# Minibinder on a sesame LRR protein: design notes

The target is the disease resistance R13L4/SHOC-2-like LRR domain-containing protein from Sesamum, possibly only one domain of it. Leucine-rich repeats commonly serve as surfaces for binding other proteins.

Target sequence: MGLQGTIAREIGNLSFLAYLDLSNNSFTGLIPNEIGNLIRLHTLKMYYNKLSGHIPNNIGFLRKLERLSLTGNQLSGTLPLDICQHLPALEYLSLSFNELSGNIPTSISMCAKLKVLSLSYNSFSGCIPMAIGNLTQLQTSI

The binder is an 81-residue minibinder.

Starting design: MYVFRLYENDELIREVPLPKLDRADLLSNFFKALLTFMAAEGINASDLDAILHSDDDDSFTAYVRKDGGRKFKFTLEKEDD

Structure prediction before any mutation:
Amino acid sequence: MGLQGTIAREIGNLSFLAYLDLSNNSFTGLIPNEIGNLIRLHTLKMYYNKLSGHIPNNIGFLRKLERLSLTGNQLSGTLPLDICQHLPALEYLSLSFNELSGNIPTSISMCAKLKVLSLSYNSFSGCIPMAIGNLTQLQTSI
Amino acid sequence: MYVFRLYENDELIREVPLPKLDRADLLSNFFKALLTFMAAEGINASDLDAILHSDDDDSFTAYVRKDGGRKFKFTLEKEDD
Repeated sequence: MGLQGTIAREIGNLSFLAYLDLSNNSFTGLIPNEIGNLIRLHTLKMYYNKLSGHIPNNIGFLRKLERLSLTGNQLSGTLPLDICQHLPALEYLSLSFNELSGNIPTSISMCAKLKVLSLSYNSFSGCIPMAIGNLTQLQTSI
Repeated sequence: MYVFRLYENDELIREVPLPKLDRADLLSNFFKALLTFMAAEGINASDLDAILHSDDDDSFTAYVRKDGGRKFKFTLEKEDD
């Protein structure tokens, strides 16, 4: 079953982190807002856990972020509307197998370097934005 | 039992058994040990480039590079009794 417990807010004290991978465990509870203190982070992987609640808006403080994977959790709520406005380096966004809802924001097209966008197996509504077609490096799995 | 280890430039320099470490508190205690031993070794968090990941079930590894070439590896691993 892997590691268990919650992701402690003290993770924000590790401001030096460039790469964080806690994937394939049994972590529960919320992703702490303090994750946004890790301003050097280029890779955040927490896929296949039991994390719940929303994706914190503070993830937009991670301006060096290239890879974000939260696939296979119990995350809910909507995607942050400005996620790509603050993440210009993002190449990999994988949020499949969660309970995310609402529309896929049209601002997703601002992630011009995006190579992987995986949003399948969620509760998203509405149409896939046409602007996704402008992401020429993209492999899409909705 | 869990054991915290610190390596500098691939050489083991500290080894600390943690016999009462609760599995549910493992990540939090790894964070505390990491910061404690960084301070003891004079490693300033603001000057670092670091990687933290779990390697397998029940283990953590953090790679921390100090500007100027010192390289540190911190591990937390389960050992047989």

All structures here are computed models, and whether each swap helped or hurt binding was likewise predicted by computation, never checked at the bench.

In the starting model, the binder's helix 1 lay across the target's N-terminal region. Its L27 packed against target I7, L22 and F27, F31 against I11 and L14, and L34, L35 and M38 covered L14 and F16. Binder strand 3 ran beside the target strand holding Y19, L20 and D21: A50, L52 and S54 paired with it through backbone hydrogen bonds, while L52 also pushed its side chain against L17 and L20. The loop before that strand reached target R40 through the backbones of S46 and L48. On strand 4, F60 covered L3 and L22. This design was the first baseline.

**Trial 1.** A24G+D57M on the target: probable impairment. A24, on helix 1, had only brushed Q4 and G5, and D57, in a loop, had only grazed G2. With both swaps in, the model could not place the binder with confidence, so there are no new contacts to compare. Glycine tends to loosen a helix, which may have contributed. The baseline stayed as it was.

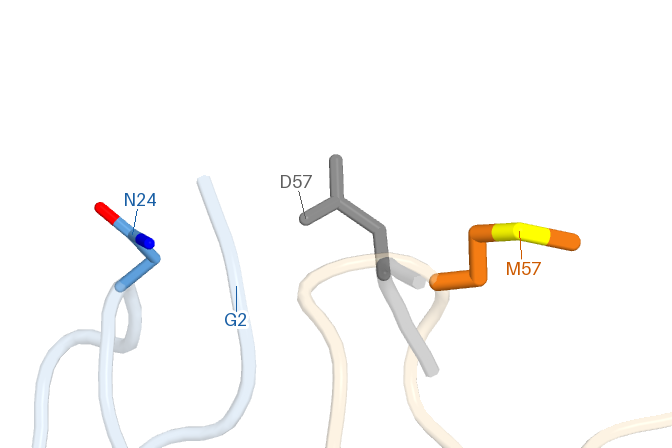
D57M near target residues G2 and N24, with the old side chain in gray, the new one in orange and the target in blue. These views use one predicted model apiece and draw its polar contacts as dashes; a bond that most other predictions lack is treated as absent in the text.

**Trial 2.** Model output for L26M+A50L: impaired binding to the target. L26 on helix 1 had made light contact with L3. A50 on strand 3 had done more, pairing by backbone with F16, A18 and Y19 and resting its small side chain on F16 and L17. The variant had no reliable pose. Leucine is much bulkier than alanine, and may have been too large for a strand lying so close to the target. The baseline was kept.

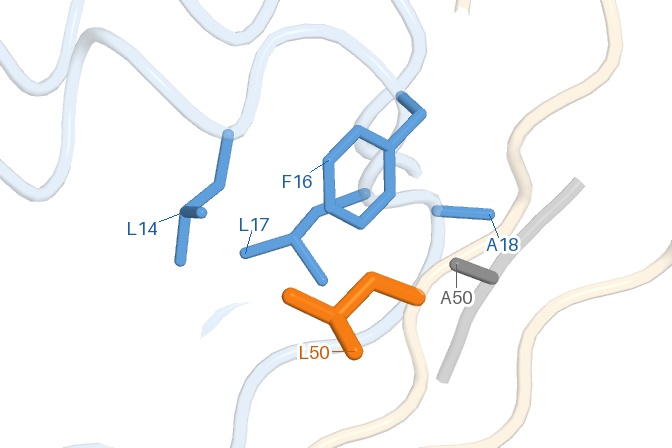
A50L beside target residues L14, F16, L17 and A18, with the variant laid onto the earlier design's pose.

**Trial 3.** Once F31I+S46E is introduced, the binder becomes a much tighter binder, by prediction. On helix 1, I31 kept the F31 contacts with I11 and L14 and added E10. In the loop, S46 had given a backbone hydrogen bond to R40, whereas E46 touched R40 only lightly. L27 also lost its contact with L22. The glutamate's negative charge probably suits the positive R40, but the two swaps came together and their shares are unknown. Both were carried forward as the new baseline.

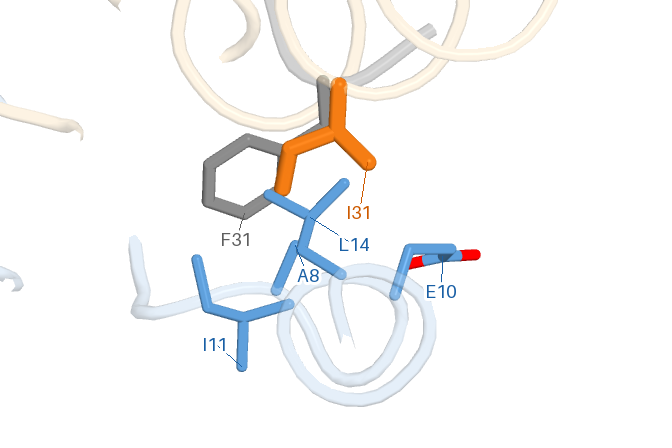
F31I beside target residues A8, E10, I11 and L14.

**Trial 4.** I31L+E46Q on the target: probable impairment. L31 held the same three residues as I31, namely E10, I11 and L14, and Q46 still touched R40 lightly. The one listed loss was the backbone hydrogen bond from A45 to R40. Glutamine is neutral, so giving up the negative charge near R40 may have cost something, though the contacts alone do not settle it. The baseline stayed with I31 and E46.

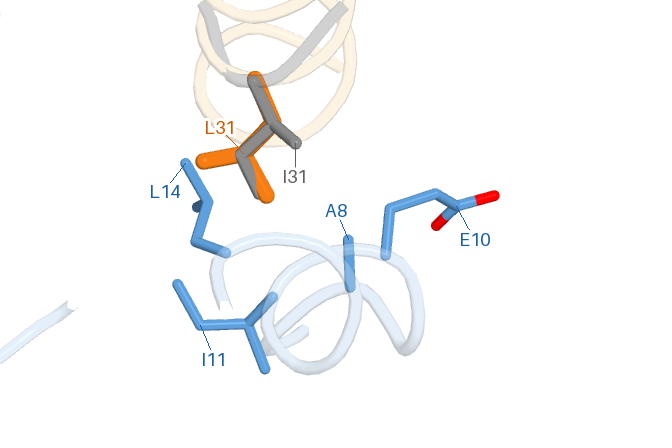
I31L beside target residues A8, E10, I11 and L14.

**Trial 5.** Model output for L27A+L48I: strongly impaired binding to the target. L27, on helix 1, had packed on I7 and F27, while L48, in the loop, had no steady partner in this baseline. The variant could not be placed confidently. Alanine is probably too short to fill the space between I7 and F27, although this trial alone cannot clear L48I. Neither swap was kept.

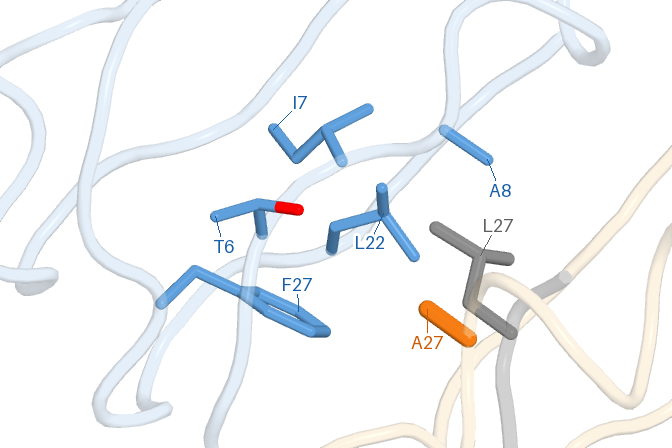
L27A beside target residues T6, I7, A8, L22 and F27.

**Trial 6.** Once I51Y+S59L is introduced, the binder becomes neither a tighter nor a weaker binder, as far as the model can tell. On strand 3, Y51 packed on target Y19 just as I51 had. On strand 4, S59 had only skimmed L3, and L59 found no steady contact. Y19 is aromatic and greasy enough to accept either side chain at 51, which fits the flat result. The baseline was unchanged.

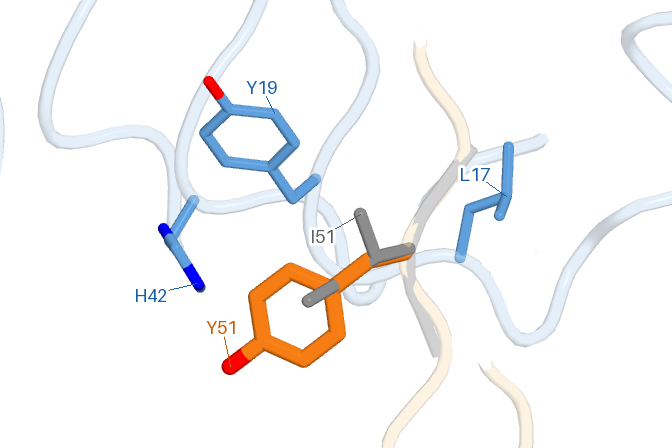
I51Y beside target residues L17, Y19 and H42.

**Trial 7.** L27V+L52M on the target: probable impairment, and a large one. On helix 1, V27 kept F27 but exchanged I7 for A8. On strand 3, M52 kept L17, L20 and the backbone pairing with Y19 and D21, and added I11. S54 lost its contact with L22. Valine is shorter than leucine, which may explain the lost reach to I7, but the pair was tested as one. The baseline stood.

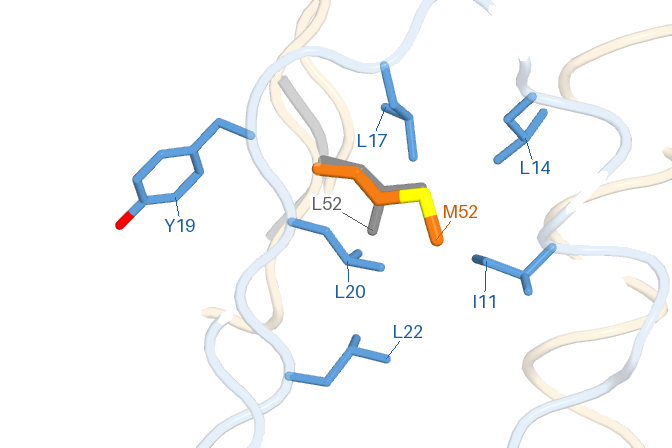
L52M beside target residues I11, L14, L17, Y19, L20 and L22.

**Trial 8.** Model output for L34V+L48I: essentially unaltered binding to the target. V34, on helix 1, lost the hold L34 had on L14. In the loop, I48 gained packing on F16 and a backbone hydrogen bond to R40. Elsewhere, the S54 side chain picked up a hydrogen bond to the backbone of D21, while A45 let go of F16 and A50 of its backbone bond with Y19. Gains and losses seem to offset each other. That L48I was tolerated here makes L27A the likelier culprit in trial 5. The baseline stayed.

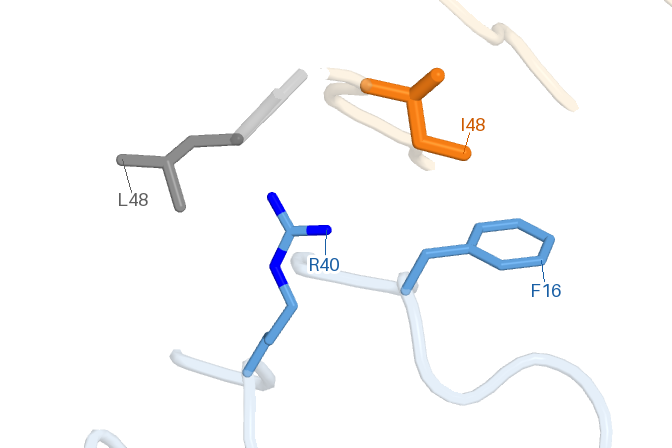
L48I beside target residues F16 and R40, with the old binder laid onto the new pose.

**Trial 9.** Once A45K+L52V is introduced, the binder becomes a much weaker binder in the prediction. A45, in the loop, had packed on F16 and hydrogen-bonded to R40 through its backbone; K45 only brushed N13 and F16. On strand 3, V52 packed on Y19 and D21 but lost L17, L20 and the backbone pairing L52 had made. L48 gained L14 and L17, yet L34, M38 and A50 all lost packing. A positive lysine near the positive R40 is a plausible problem, as is valine's shorter side chain. Neither swap was kept.

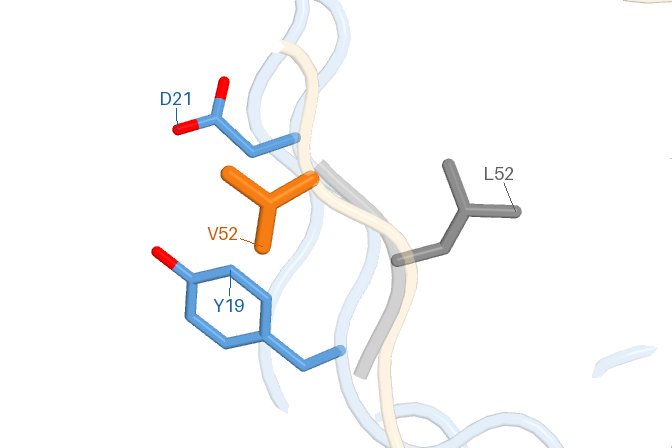
L52V beside target residues Y19 and D21, with the old binder laid onto the new pose.

**Trial 10.** I31N+L35E on the target: probable impairment, again large. Both positions are on helix 1. I31 had packed on E10, I11 and L14, and L35 on L14 and F16. No trustworthy pose came back. Polar asparagine and charged glutamate are poor company for the greasy I11, L14 and F16, which likely accounts for the drop, though not for how it divides between them. The baseline was retained.

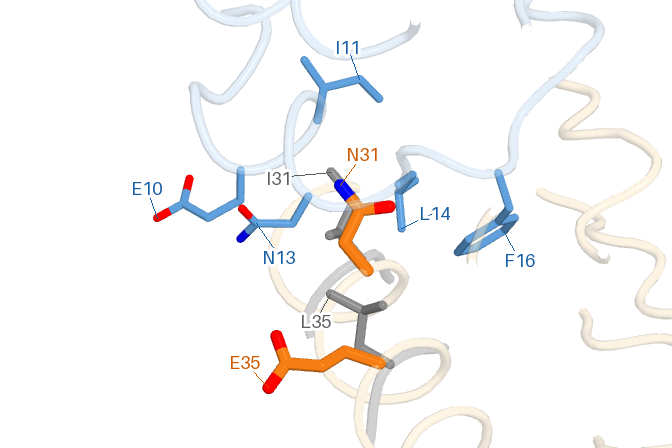
I31N and L35E beside target residues E10, I11, N13, L14 and F16, with the variant laid onto the earlier design's pose.

**Trial 11.** Model output for A50G+F60L: improved binding to the target. On strand 3, G50 gave up the packing of A50 on F16 and L17 but paired by backbone with F16, A18 and Y19. On strand 4, L60 kept L3 and dropped L22. Nearby, D58 gained a side-chain hydrogen bond to the backbone of G2, and V64 reached F16; A45 and S54 each lost a packing contact. The smaller residues may let the strands settle closer, but credit cannot be divided. Both swaps joined the baseline.

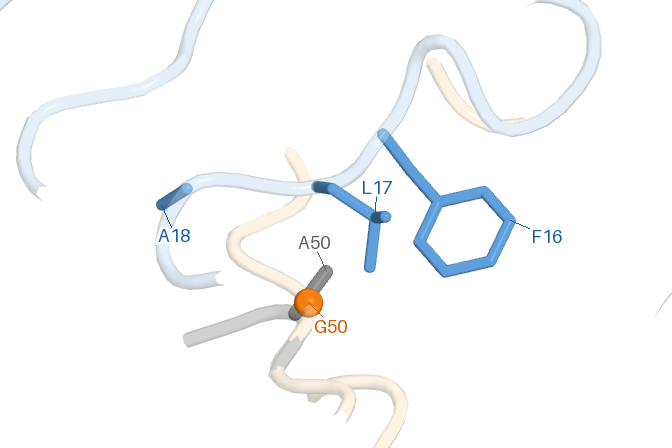
A50G beside target residues F16, L17 and A18.

**Trial 12.** Once L52M+D81N is introduced, the binder becomes neither a tighter nor a weaker binder, according to the model. M52 kept L17, L20 and the backbone pairing with Y19 and D21, and added L14. G50 lost its backbone bond with Y19. D81, at the chain's end, had no steady contact before or after. Methionine is also long and greasy, so it probably replaces leucine well, which shifts suspicion in trial 7 towards L27V. The baseline did not change.

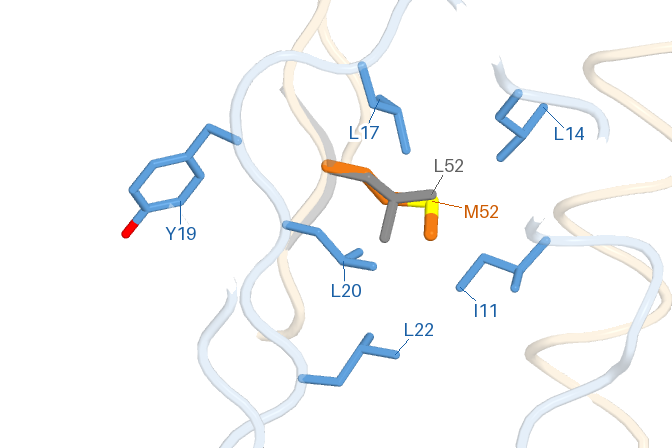
L52M in the later baseline, beside target residues I11, L14, L17, Y19, L20 and L22.

**Trial 13.** L48M+L52E on the target: probable impairment, and a large one. L48 had offered a backbone hydrogen bond to R40, and L52 had packed on L17 and L20 while pairing with Y19 and D21. The model lost confidence in the whole pose. A charged glutamate facing L17 and L20, with acidic D21 close by, is the likelier cause, though L48M was not tested separately. The baseline held.

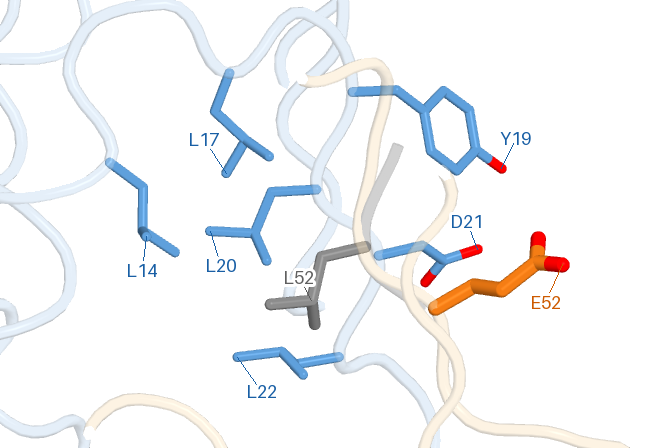
L52E beside target residues L14, L17, Y19, L20, D21 and L22.

**Trial 14.** Model output for I31Q+L52D: strongly impaired binding to the target. This pair put polar side chains at two greasy contacts at once: I31 against E10, I11 and L14, and L52 against L17 and L20. Again no dependable pose emerged. Loss of greasy packing probably explains it, with the shares unknown. The baseline was kept.

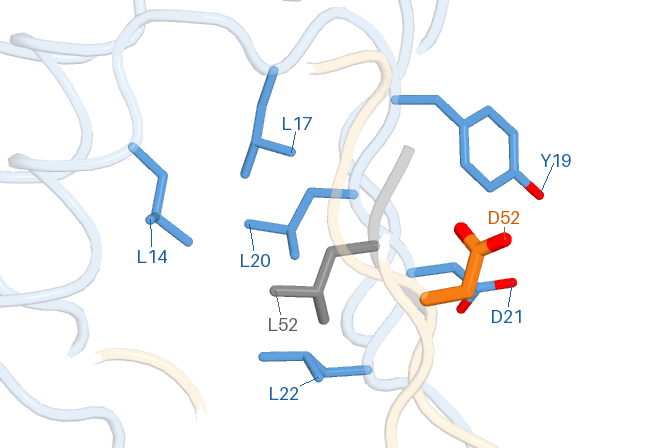
L52D beside target residues L14, L17, Y19, L20, D21 and L22, with the variant laid onto the earlier design's pose.

**Trial 15.** Once L34F+G50N is introduced, the binder becomes a weaker binder, by prediction. F34 packed on L14 and F16 as L34 had. N50 packed on F16 and L17 and made a side-chain hydrogen bond to the backbone of F16, but kept backbone pairing only with A18 and Y19. A45 gained F16 and lost its bond to R40, and V64 lost F16. Asparagine's added bulk on the strand may be the cost, yet the contacts are mixed and do not fully explain the result. The baseline stayed with L34 and G50.

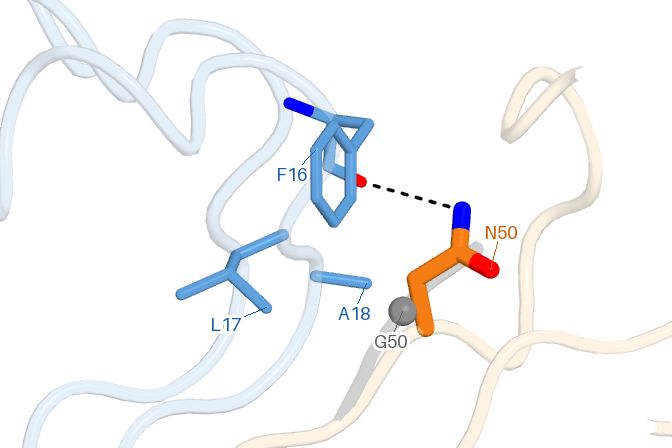
G50N beside target residues F16, L17 and A18.

**Trial 16.** H53R+D57A on the target: probable wash. On strand 3, R53 grazed D21 no more firmly than H53 had, and position 57, in its loop, had no steady contact with either residue. An arginine might be expected to attract the acidic D21, but no firm contact formed. The baseline was unchanged.

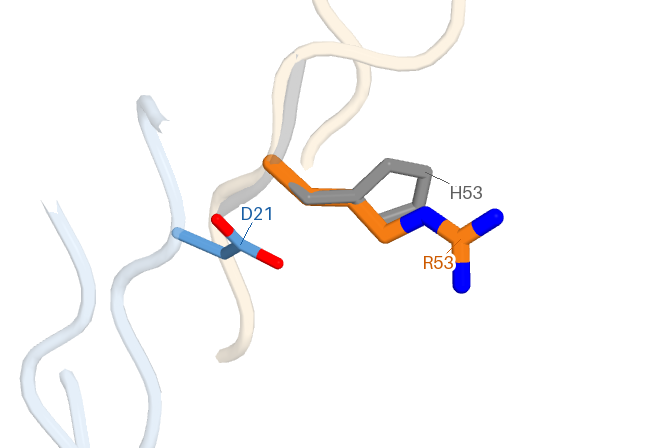
H53R beside target residue D21.

The best design overall was therefore the baseline set in trial 11, carrying F31I+S46E+A50G+F60L, and it was predicted to bind far better than the start. In its model, E46 forms a salt bridge with R40, and L27 again reaches L22 as well as I7 and F27.

Final design: MYVFRLYENDELIREVPLPKLDRADLLSNFIKALLTFMAAEGINAEDLDGILHSDDDDSLTAYVRKDGGRKFKFTLEKEDD

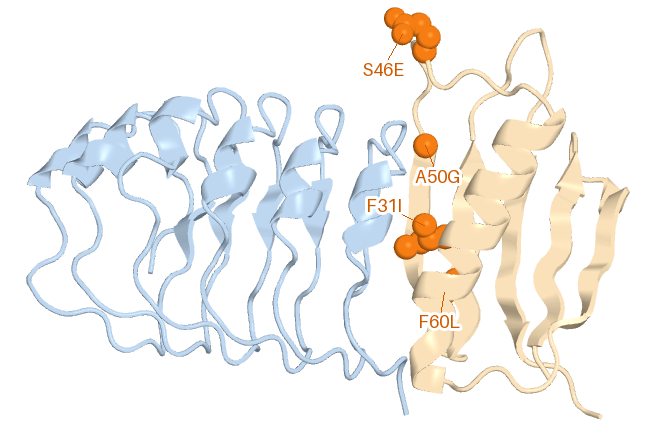
The whole final complex, with the target in pale blue, the binder in pale orange and the side chains that differ from the start as orange spheres.

**What this target wants from a binder**

The predictions favor a greasy helix face over I7, I11, L14, F16 and F27. Position 27 looks best as leucine, since alanine and valine both appeared in pairs that fell sharply. Position 31 favors isoleucine: phenylalanine and leucine belonged to weaker designs, and asparagine and glutamine to much weaker ones. Position 35 should probably stay greasy, while 34 seems more forgiving, with valine part of a neutral pair.

On strand 3, position 52 needs a long, greasy side chain. Leucine and methionine both serve, whereas valine, glutamate and aspartate all came with large predicted losses. Position 50 favors glycine, which leaves the backbone free to pair with the target strand; leucine and asparagine there accompanied weaker predictions. Near R40, a glutamate at 46 is favored, and a lysine at 45 is best avoided. On strand 4, leucine at 60 suits L3, and D58 is worth keeping for its bond to G2. Positions 51 and 53 tolerated change and offer less to gain. Most swaps were tested in pairs, so these preferences are leads rather than settled rules.